# Side-chain changes in a minibinder for a TetR-family regulator

The target is a TetR-family transcriptional regulator from the bacterial candidate phyla, and the sequence used may represent a single domain.

Target sequence: MARTLLERETRRQQLLDAAIRVFARKGYVETSIDDIIKEAEVARGTFYLYFPGKKEIFLAIIDRYFELVSQLVERLMAEEWPAGLDRARFREHVLTWLRFFAQHRDLTKVIYREATSIDPQFEARWDRLSEAVKRFLIGRVHALQQNGVLRQTLDPQVWALFMEGIFHAVICNYLLTSERPDLEWLAEQWVDFVLWGITPAERDHTGG

Starting binder sequence: SDIDDLKKEILRLGKELFDLIRKRKGKSSTFYSYNVSFALFMIFMFISIDDVSSEEAQEIIDFLNELIDILS

Folding the sequences together gives this model.
């Protein structure tokens, strides 16, 4: 009983991993069940023991993505929230997310390719969701400007737009297209751009 | 309530939000997962940049509740 359940779950995972690789390569529309069984090196009948069809294995891929993101969020929430700011913490935050996406590169490609193929005007909740996100980001930037953490010269709405653009471009145009992305270099550049912009940082007198 | 209680509530709401997105079908689920992932990245970025007061933690809670309402 226990060995048979473990063997069944192992085979299911093998099929899921194969499907992730094929969907990452070909996209949802162009992928067939034959592509998946060939990639997994299993018989067609074996596929149908676990999944009714292409849609169901794709939904299982989505479930896997959410489980992994949920685990990341749980880990981040369990950490002590810092007292005070330093650049190294911001860098580690960016790097943690970059490592997450890079470690799950094919899965990220599957999710993000399908997401970015959608015209937002056909998603009924998009206007409300995008406005809620934008409003929250603007409010947080305003608060950080009032506390002196972020510079007064940035427009909070434009900054929020730029952060969304950077997030998208880094994932879709660099991480997902690079064979060997330099994540530490990328995190460093991201942090410098967000904190210091394109002009040299002023030197301080602490010998830094 | 103290900051630890607010952290627990944020985690609970995050899990509820994920469950709502998972219940969406196909491409809609991927679309909202992409956009909510950006929001989560930004929440944790703000947490990493400066001290998080009880008031700021409550603002995060209010935001998550708004997203849950939108996606319900």
């Amino acid at each position: 009983m226990a060995r048979t359940l473990l063997e069944r779950e192992t085979r299911r995972q093998q099929l899921l991993d194969a499907a992730i690789r094929v969907f990452a390569r070909k996209g949802y529309v162009e992928t067939s069940i034959d592509d998946i069984i060939k990639e997994a090196e299993v018989a067609r009948g074996t596929f149908y023991l676990y999944f009714p069809g292409k849609k169901e294995i794709f939904l299982a891929i989505i479930d896997r993505y959410f489980e992994l993101v949920s685990q990341l969020v749980e880990r981040l929430m369990a950490e002590e929230w810092p007292a005070g700011l330093d650049r190294a913490r911001f860098r580690e935050h960016v790097l943690t997310w970059l490592r997450f996406f890079a470690q799950h590169r094919d899965l990220t490609k599957v999710i993000y390719r399908e997401a970015t193929s959608i015209d937002p005007q056909f998603e009924a909740r998009w206007d409300r969701l995008s406005e809620a996100v934008k409003r929250f980001l603007i409010g947080r930037v305003h608060a950080l400007q009032q506390n002196g953490v972020l510079r007064q010269t940035l427009d909070p709405q434009v900054w929020a737009l730029f952060m969304e653009g950077i997030f998208h471009a880094v994932i879709c145009n660099y991480l997902l297209t690079s064979e060997r992305p330099d994540l530490e270099w990328l995190a460093e550049q991201w942090v410098d751009f967000v904190l210091w912009g394109i002009t040299p940082a002023e030197r301080d007198h602490t010998g830094g | 309530s103290d900051i630890d209680d607010l952290k627990k509530e944020i985690l609970r709401l995050g899990k509820e939000l994920f469950d709502l997105i998972r219940k969406r079908k196909g491409k809609s689920s991927t679309f909202y997962s992409y956009n909510v992932s950006f929001a989560l990245f930004m929440i944790f970025m703000f947490i990493s940049i400066d001290d998080v007061s009880s008031e700021e933690a409550q603002e995060i809670i209010d935001f998550l509740n708004e997203l849950i309402d939108i996606l319900s």

The site is mostly helical, with aromatic and aliphatic residues interspersed with charged ones. The 72-residue binder meets it with three helices, the second making the most extensive contact. All structures and binding effects described here are predicted by computation, and none is measured. Each variant is made from, and compared with, the running best, initially the starting binder.

## T30S

Thr30, early in the binder's second helix, rests against target Ile62, Ile111, Glu114 and Ala115. With serine in its place, the design is inferior by the score and is set aside. Ser30 reaches only Glu114, suggesting that threonine's methyl group helps fill a small nonpolar recess.

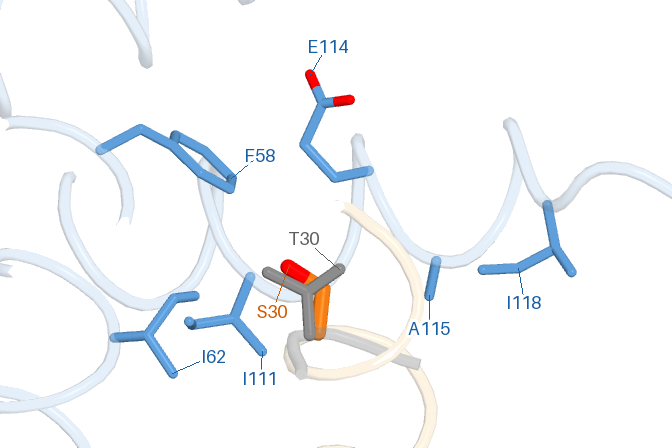
T30S among target Ile62, Ile111, Glu114 and Ala115, with the old side chain gray, the new one orange and target residues blue. Throughout, dashed lines are the polar contacts of just the one model drawn; some don't hold up in repeat predictions, and the text doesn't count them.

## Y34L/D50E

Binder Tyr34, in the second helix, contacts target Tyr112 and Ala115 and hydrogen-bonds to His168. Asp50, in the following loop, touches target Leu144 and Val149. The double mutation leaves the score essentially level and is not adopted. Leu34 gives up His168 but adds Ile111, while Glu50 forms a salt bridge with target Arg140. Either both changes are tolerated or their effects cancel.

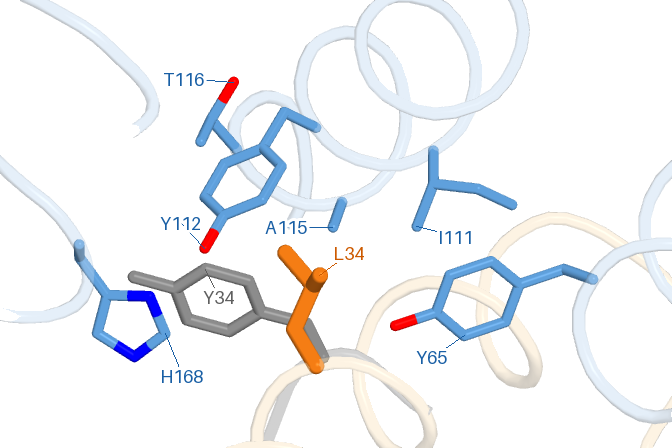
Y34L beside target Ile111, Tyr112, Ala115 and His168.

## Y34D

Here aspartate alone replaces binder Tyr34, the neighbor of target Tyr112, Ala115 and His168. The variant underperforms severely in silico, and no reliable bound arrangement emerges. With no contacts to inspect, the explanation is tentative: a site that accommodates tyrosine or leucine probably needs nonpolar bulk and resists a small, charged group.

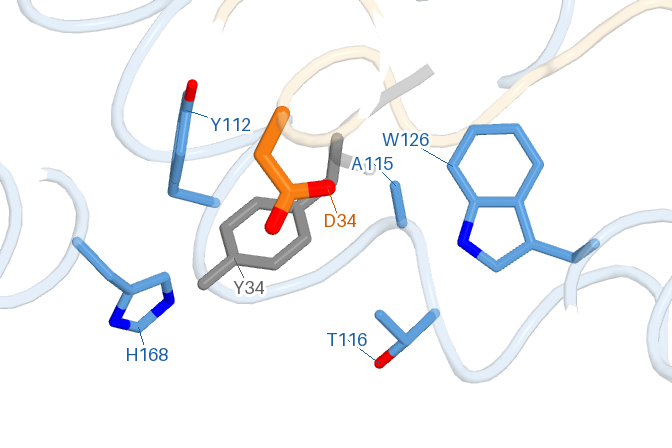
Y34D with target Tyr112, Ala115 and His168.

## N35Y/A57L

Asn35, in the binder's second helix, contacts only target Trp126, and Ala57, in the third, grazes target Trp81. Together the mutations are expected to help, and this variant becomes the running best. Tyr35 extends across target Trp126, Leu129, Ser130, Val133 and Glu164, while Leu57 settles against Trp81. Both larger side chains plausibly bury more nonpolar surface, although their contributions cannot be separated.

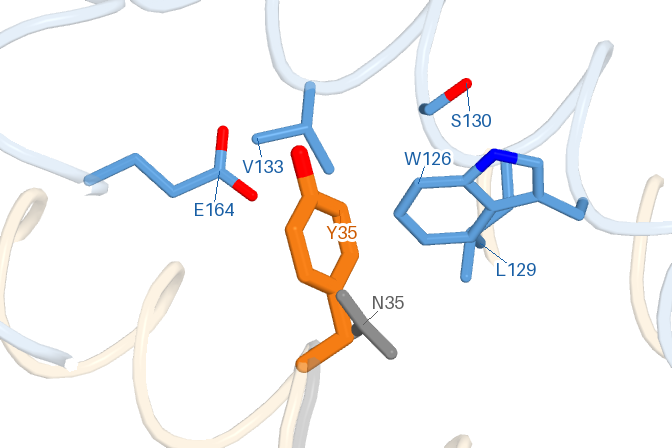
N35Y amid target Trp126, Leu129, Ser130, Val133 and Glu164.

## D69L

Near the end of the binder's third helix, Asp69 forms a salt bridge with target Arg128. Substituting leucine makes no appreciable difference to the score, so aspartate stays. Leu69 finds no persistent partner on the target. The lost ion pair apparently contributes little, as is common where water competes for the charges.

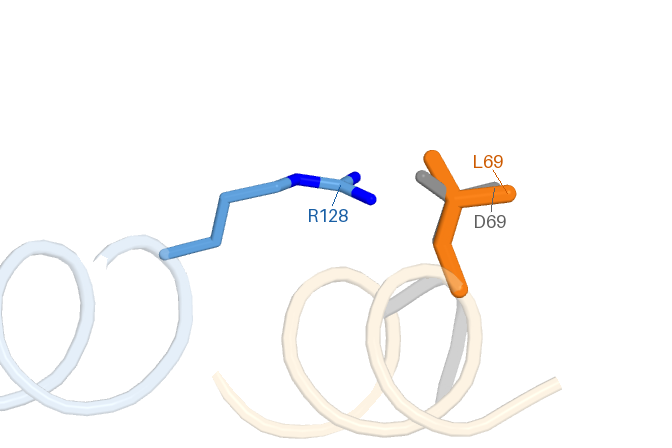
D69L near target Arg128.

## M45Y

Binder Met45, late in the second helix, lies against target Phe90 and Trp159. A tyrosine here is expected to hurt and is not retained. Tyr45 keeps both partners and adds target Met163 and Val194, but binder Phe41 loses target Val94, and the salt bridge from binder Asp50 to target Arg140 disappears. The rigid ring may displace neighbors that flexible methionine leaves undisturbed.

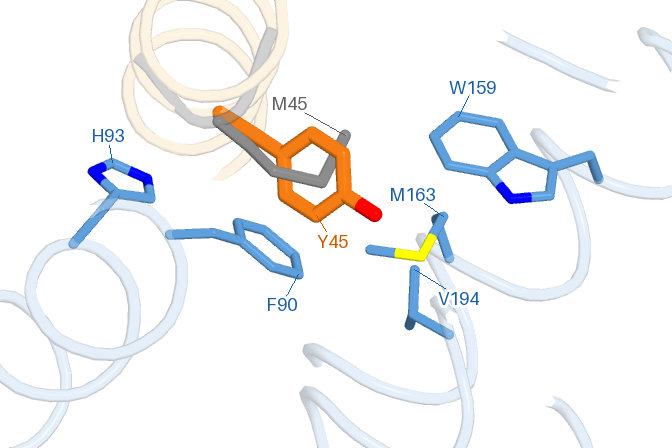
M45Y among target Phe90, Trp159, Met163 and Val194.

## F31E/F44L

Both positions lie in the binder's second helix: Phe31 contacts target Ala115, Ile118 and Trp126, and Phe44 contacts target Val73, Leu76 and Met77. The variant is far inferior by the score. Glu31 loses Ile118 and lies against target Ala115, Phe122 and Trp126, whereas Leu44 preserves its partners. A carboxylate in nonpolar surroundings is the likelier cause, but the smaller leucine may also contribute.

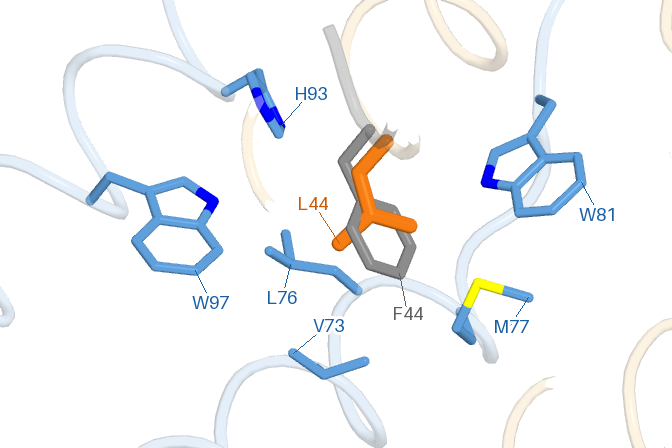
F44L beside target Val73, Leu76 and Met77.

## M42Y/S72Y

Met42, in the binder's second helix, sits among target Leu137, Trp159 and Met163. The binder's terminal Ser72 makes a backbone hydrogen bond to target Arg125. With tyrosine at both positions, the design falls well below the running best in silico. Tyr72 preserves that bond. Tyr42 exchanges Trp159 for target Phe167 and hydrogen-bonds to the Met163 backbone, while binder Phe38 loses Met163. Crowding around binder position 42 is plausible, though neither mutation is tested alone.

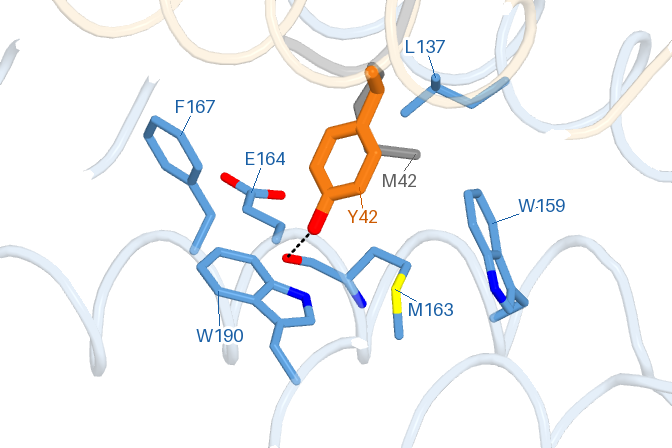
M42Y with target Leu137, Trp159, Met163 and Phe167.

## F38D

Midway along the binder's second helix, Phe38 nestles against target Leu137, Met163, Glu164 and Phe167. Changing it to aspartate is expected to hurt greatly. Asp38 hydrogen-bonds to target Tyr112 but retains only Phe167 of the former partners. The new bond probably cannot repay the cost of vacating a largely hydrophobic pocket and burying a charge near target Glu164.

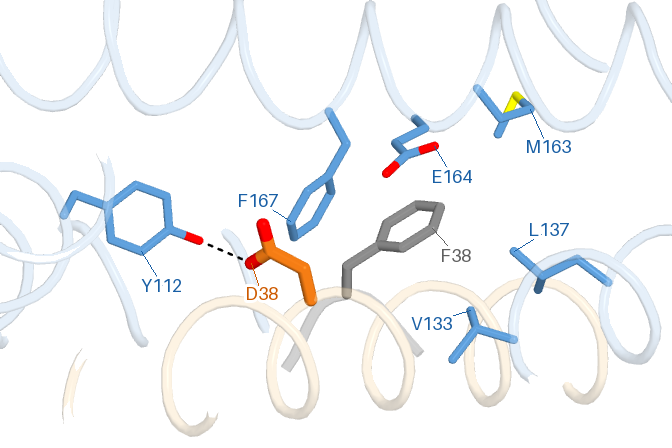
F38D among target Tyr112, Leu137, Met163, Glu164 and Phe167.

## Y32W

Binder Tyr32, early in the second helix, lies along target Arg125 and Leu129. The tryptophan variant underperforms by a wide margin in silico. Trp32 keeps Leu129 but trades Arg125 for target Trp126. Binder Arg24 also loses target Arg125, and binder Phe31 loses target Ile118, so the larger ring may unsettle this end of the interface.

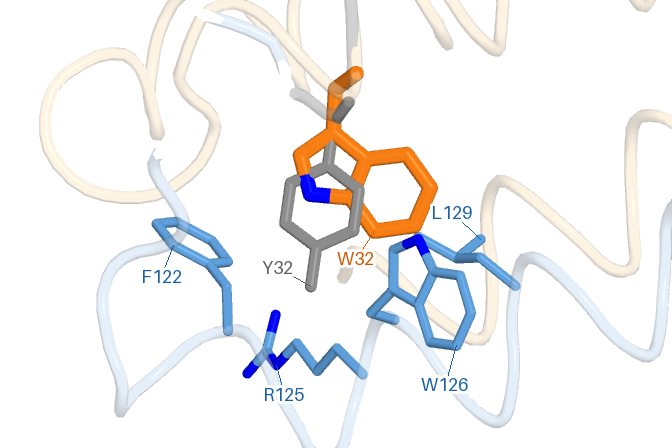
Y32W beside target Arg125, Trp126 and Leu129.

## L71W

Leu71, closing the binder's third helix, also touches target Arg125 and Leu129. By the score, tryptophan is markedly inferior here. Trp71 contacts only Arg125, which binder Tyr32 no longer reaches. The indole seems too bulky for the space that leucine shares with that tyrosine.

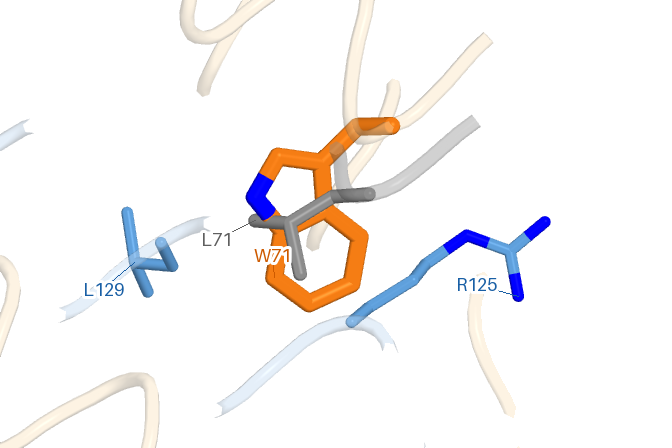
L71W with target Arg125 and Leu129.

## L11K/V52I

In the binder's first helix, Leu11 covers target Val73, Glu74 and Met77, while Val52, in the loop before the third helix, touches target Trp81. This pair of mutations is expected to hurt substantially. Ile52 maintains the Trp81 contact, but Lys11 retains only Glu74. Lost hydrophobic coverage is the more likely explanation, even with an opposite charge nearby, although the isoleucine's effect is not isolated.

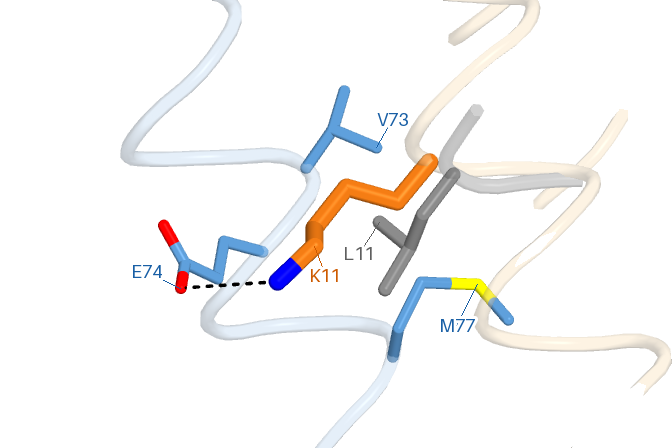
L11K beside target Val73, Glu74 and Met77.

## S28N

Ser28, near the start of the binder's second helix, only brushes target Ile118. Asparagine at this position underperforms heavily in silico. Asn28 makes marginal contact with target Glu123, while binder Phe31 and Tyr32 lose target Ile118 and Arg125, respectively. The mutated residue's own contacts do not explain so large an effect, and a local shift of the helix is one possibility.

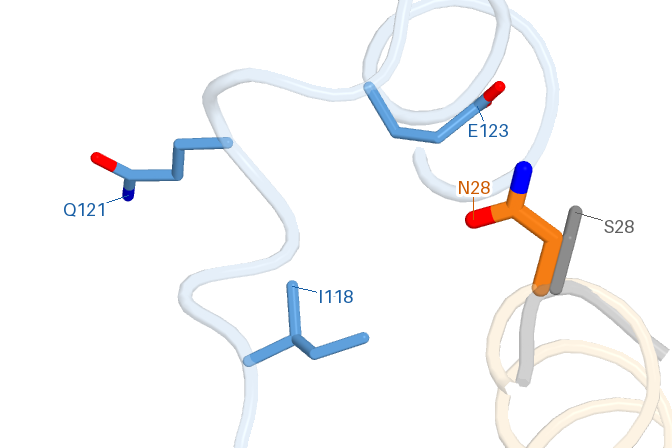
S28N near target Ile118 and Glu123.

## D51N

Binder Asp51, in the loop after the second helix, touches target Ala83 and hydrogen-bonds to the Gly84 backbone. The asparagine variant is on a par with the running best by the score and is not taken forward. Asn51 reproduces both interactions, suggesting that the negative charge is dispensable.

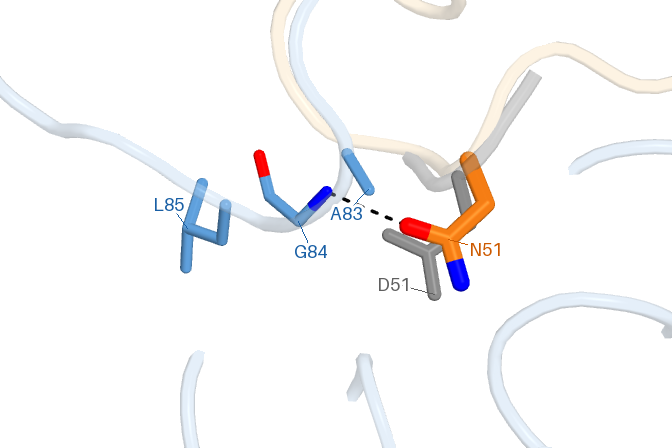
D51N alongside target Ala83, Gly84 and Leu85.

## G14M

Gly14, in the binder's first helix, has no lasting contact with the target. The methionine variant outperforms the running best in silico and takes its place. Met14 reaches target Val73, and binder Ile49 gains a backbone hydrogen bond with target Leu85, although binder Asp50 loses its salt bridge to target Arg140. Methionine probably fills a hydrophobic gap, and it also favors helix formation more than glycine does.

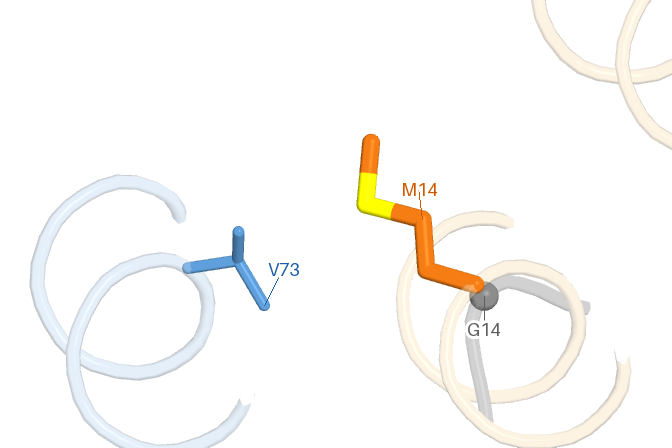
G14M next to target Val73.

## K27S/S48K

These positions lie at opposite ends of the binder's second helix: Lys27 touches target Ile118, and Ser48 makes a backbone hydrogen bond to target Arg89. The combination is inferior by the score and is dropped. Ser27 keeps Ile118, while Lys48 exchanges Arg89 for a salt bridge to target Glu79 and contact with His93. Binder Ile49 loses its backbone bond to target Leu85. Such disturbances may outweigh the new ion pair, but neither mutation can be singled out.

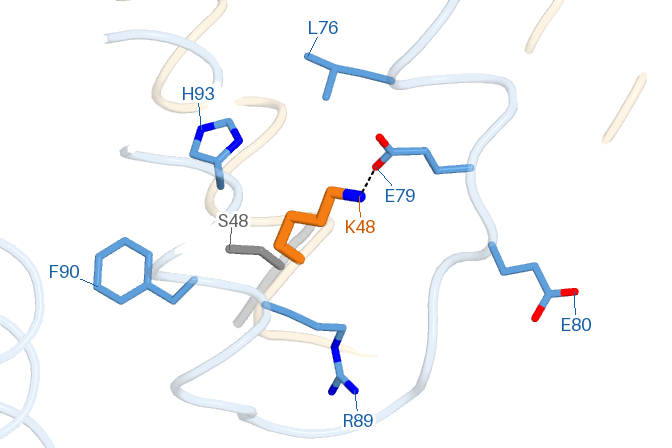
S48K among target Glu79, Arg89 and His93.

## Y35D

Binder Tyr35, carried forward from N35Y/A57L, spans target Trp126, Leu129, Ser130, Val133 and Glu164. Replacing it with aspartate is expected to hurt considerably. Asp35 hydrogen-bonds to Trp126 and touches Leu129, but loses Ser130 and Val133 and brings a negative charge close to Glu164. Lost packing and repulsion probably both contribute, consistent with the earlier improvement when tyrosine replaced asparagine alongside A57L.

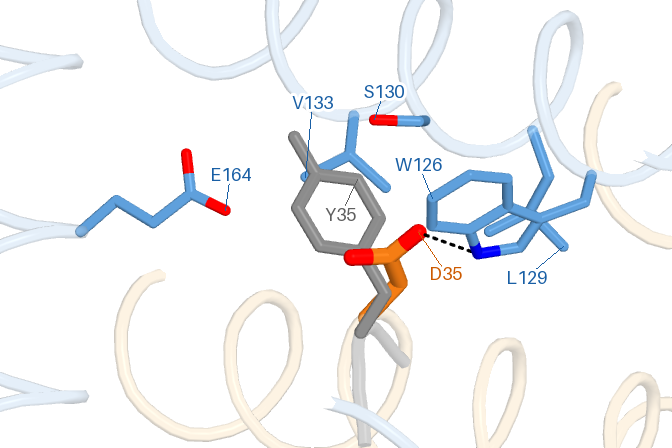
Y35D amid target Trp126, Leu129, Val133 and Glu164.

## The final design

The best design overall is G14M/N35Y/A57L. It is far superior to the starting binder by the score, and its interface is predicted with confidence.

Final binder sequence: SDIDDLKKEILRLMKELFDLIRKRKGKSSTFYSYYVSFALFMIFMFISIDDVSSEELQEIIDFLNELIDILS

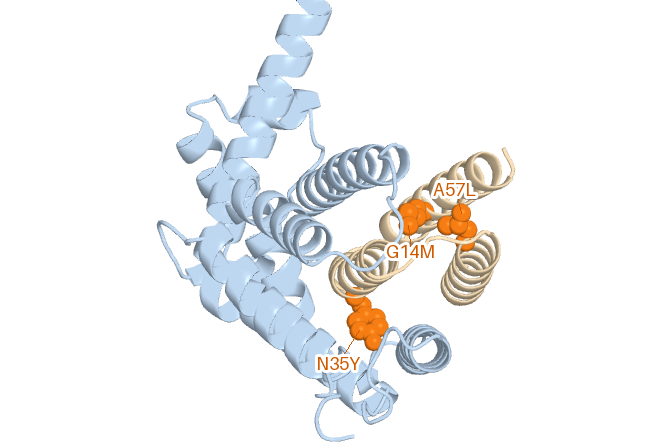
The final complex, with the target pale blue, the binder pale orange and the side chains changed by G14M/N35Y/A57L as orange spheres.

## What the target asks of a binder

The predictions favor a closely fitted, hydrophobic second helix. Binder position 38 suits an aromatic ring against target Leu137, Met163 and Phe167, and position 35 suits tyrosine across target Trp126, Leu129 and Val133. Binder position 34 appears to need nonpolar bulk, either tyrosine or possibly leucine, while threonine is preferred to serine at 30. Binder Phe31 and Phe44, changed only together, are best retained, and Phe41 and Phe46 pack extensively but remain untested.

On the flanking helices, the models favor methionine at binder position 14 against target Val73 and, on the evidence of paired mutations, leucine at 11 and 57. The charges of binder Asp51 and Asp69 seem to matter little.

The predictions argue against acidic residues at binder positions 34, 35 and 38, and probably against charge at 11 and 31. They also discourage enlarging side chains that already fit: binder Ser28, Tyr32, Met45, Leu71 and perhaps Met42. Added bulk is favored where it covers unoccupied nonpolar surface on the target without dislodging neighboring contacts.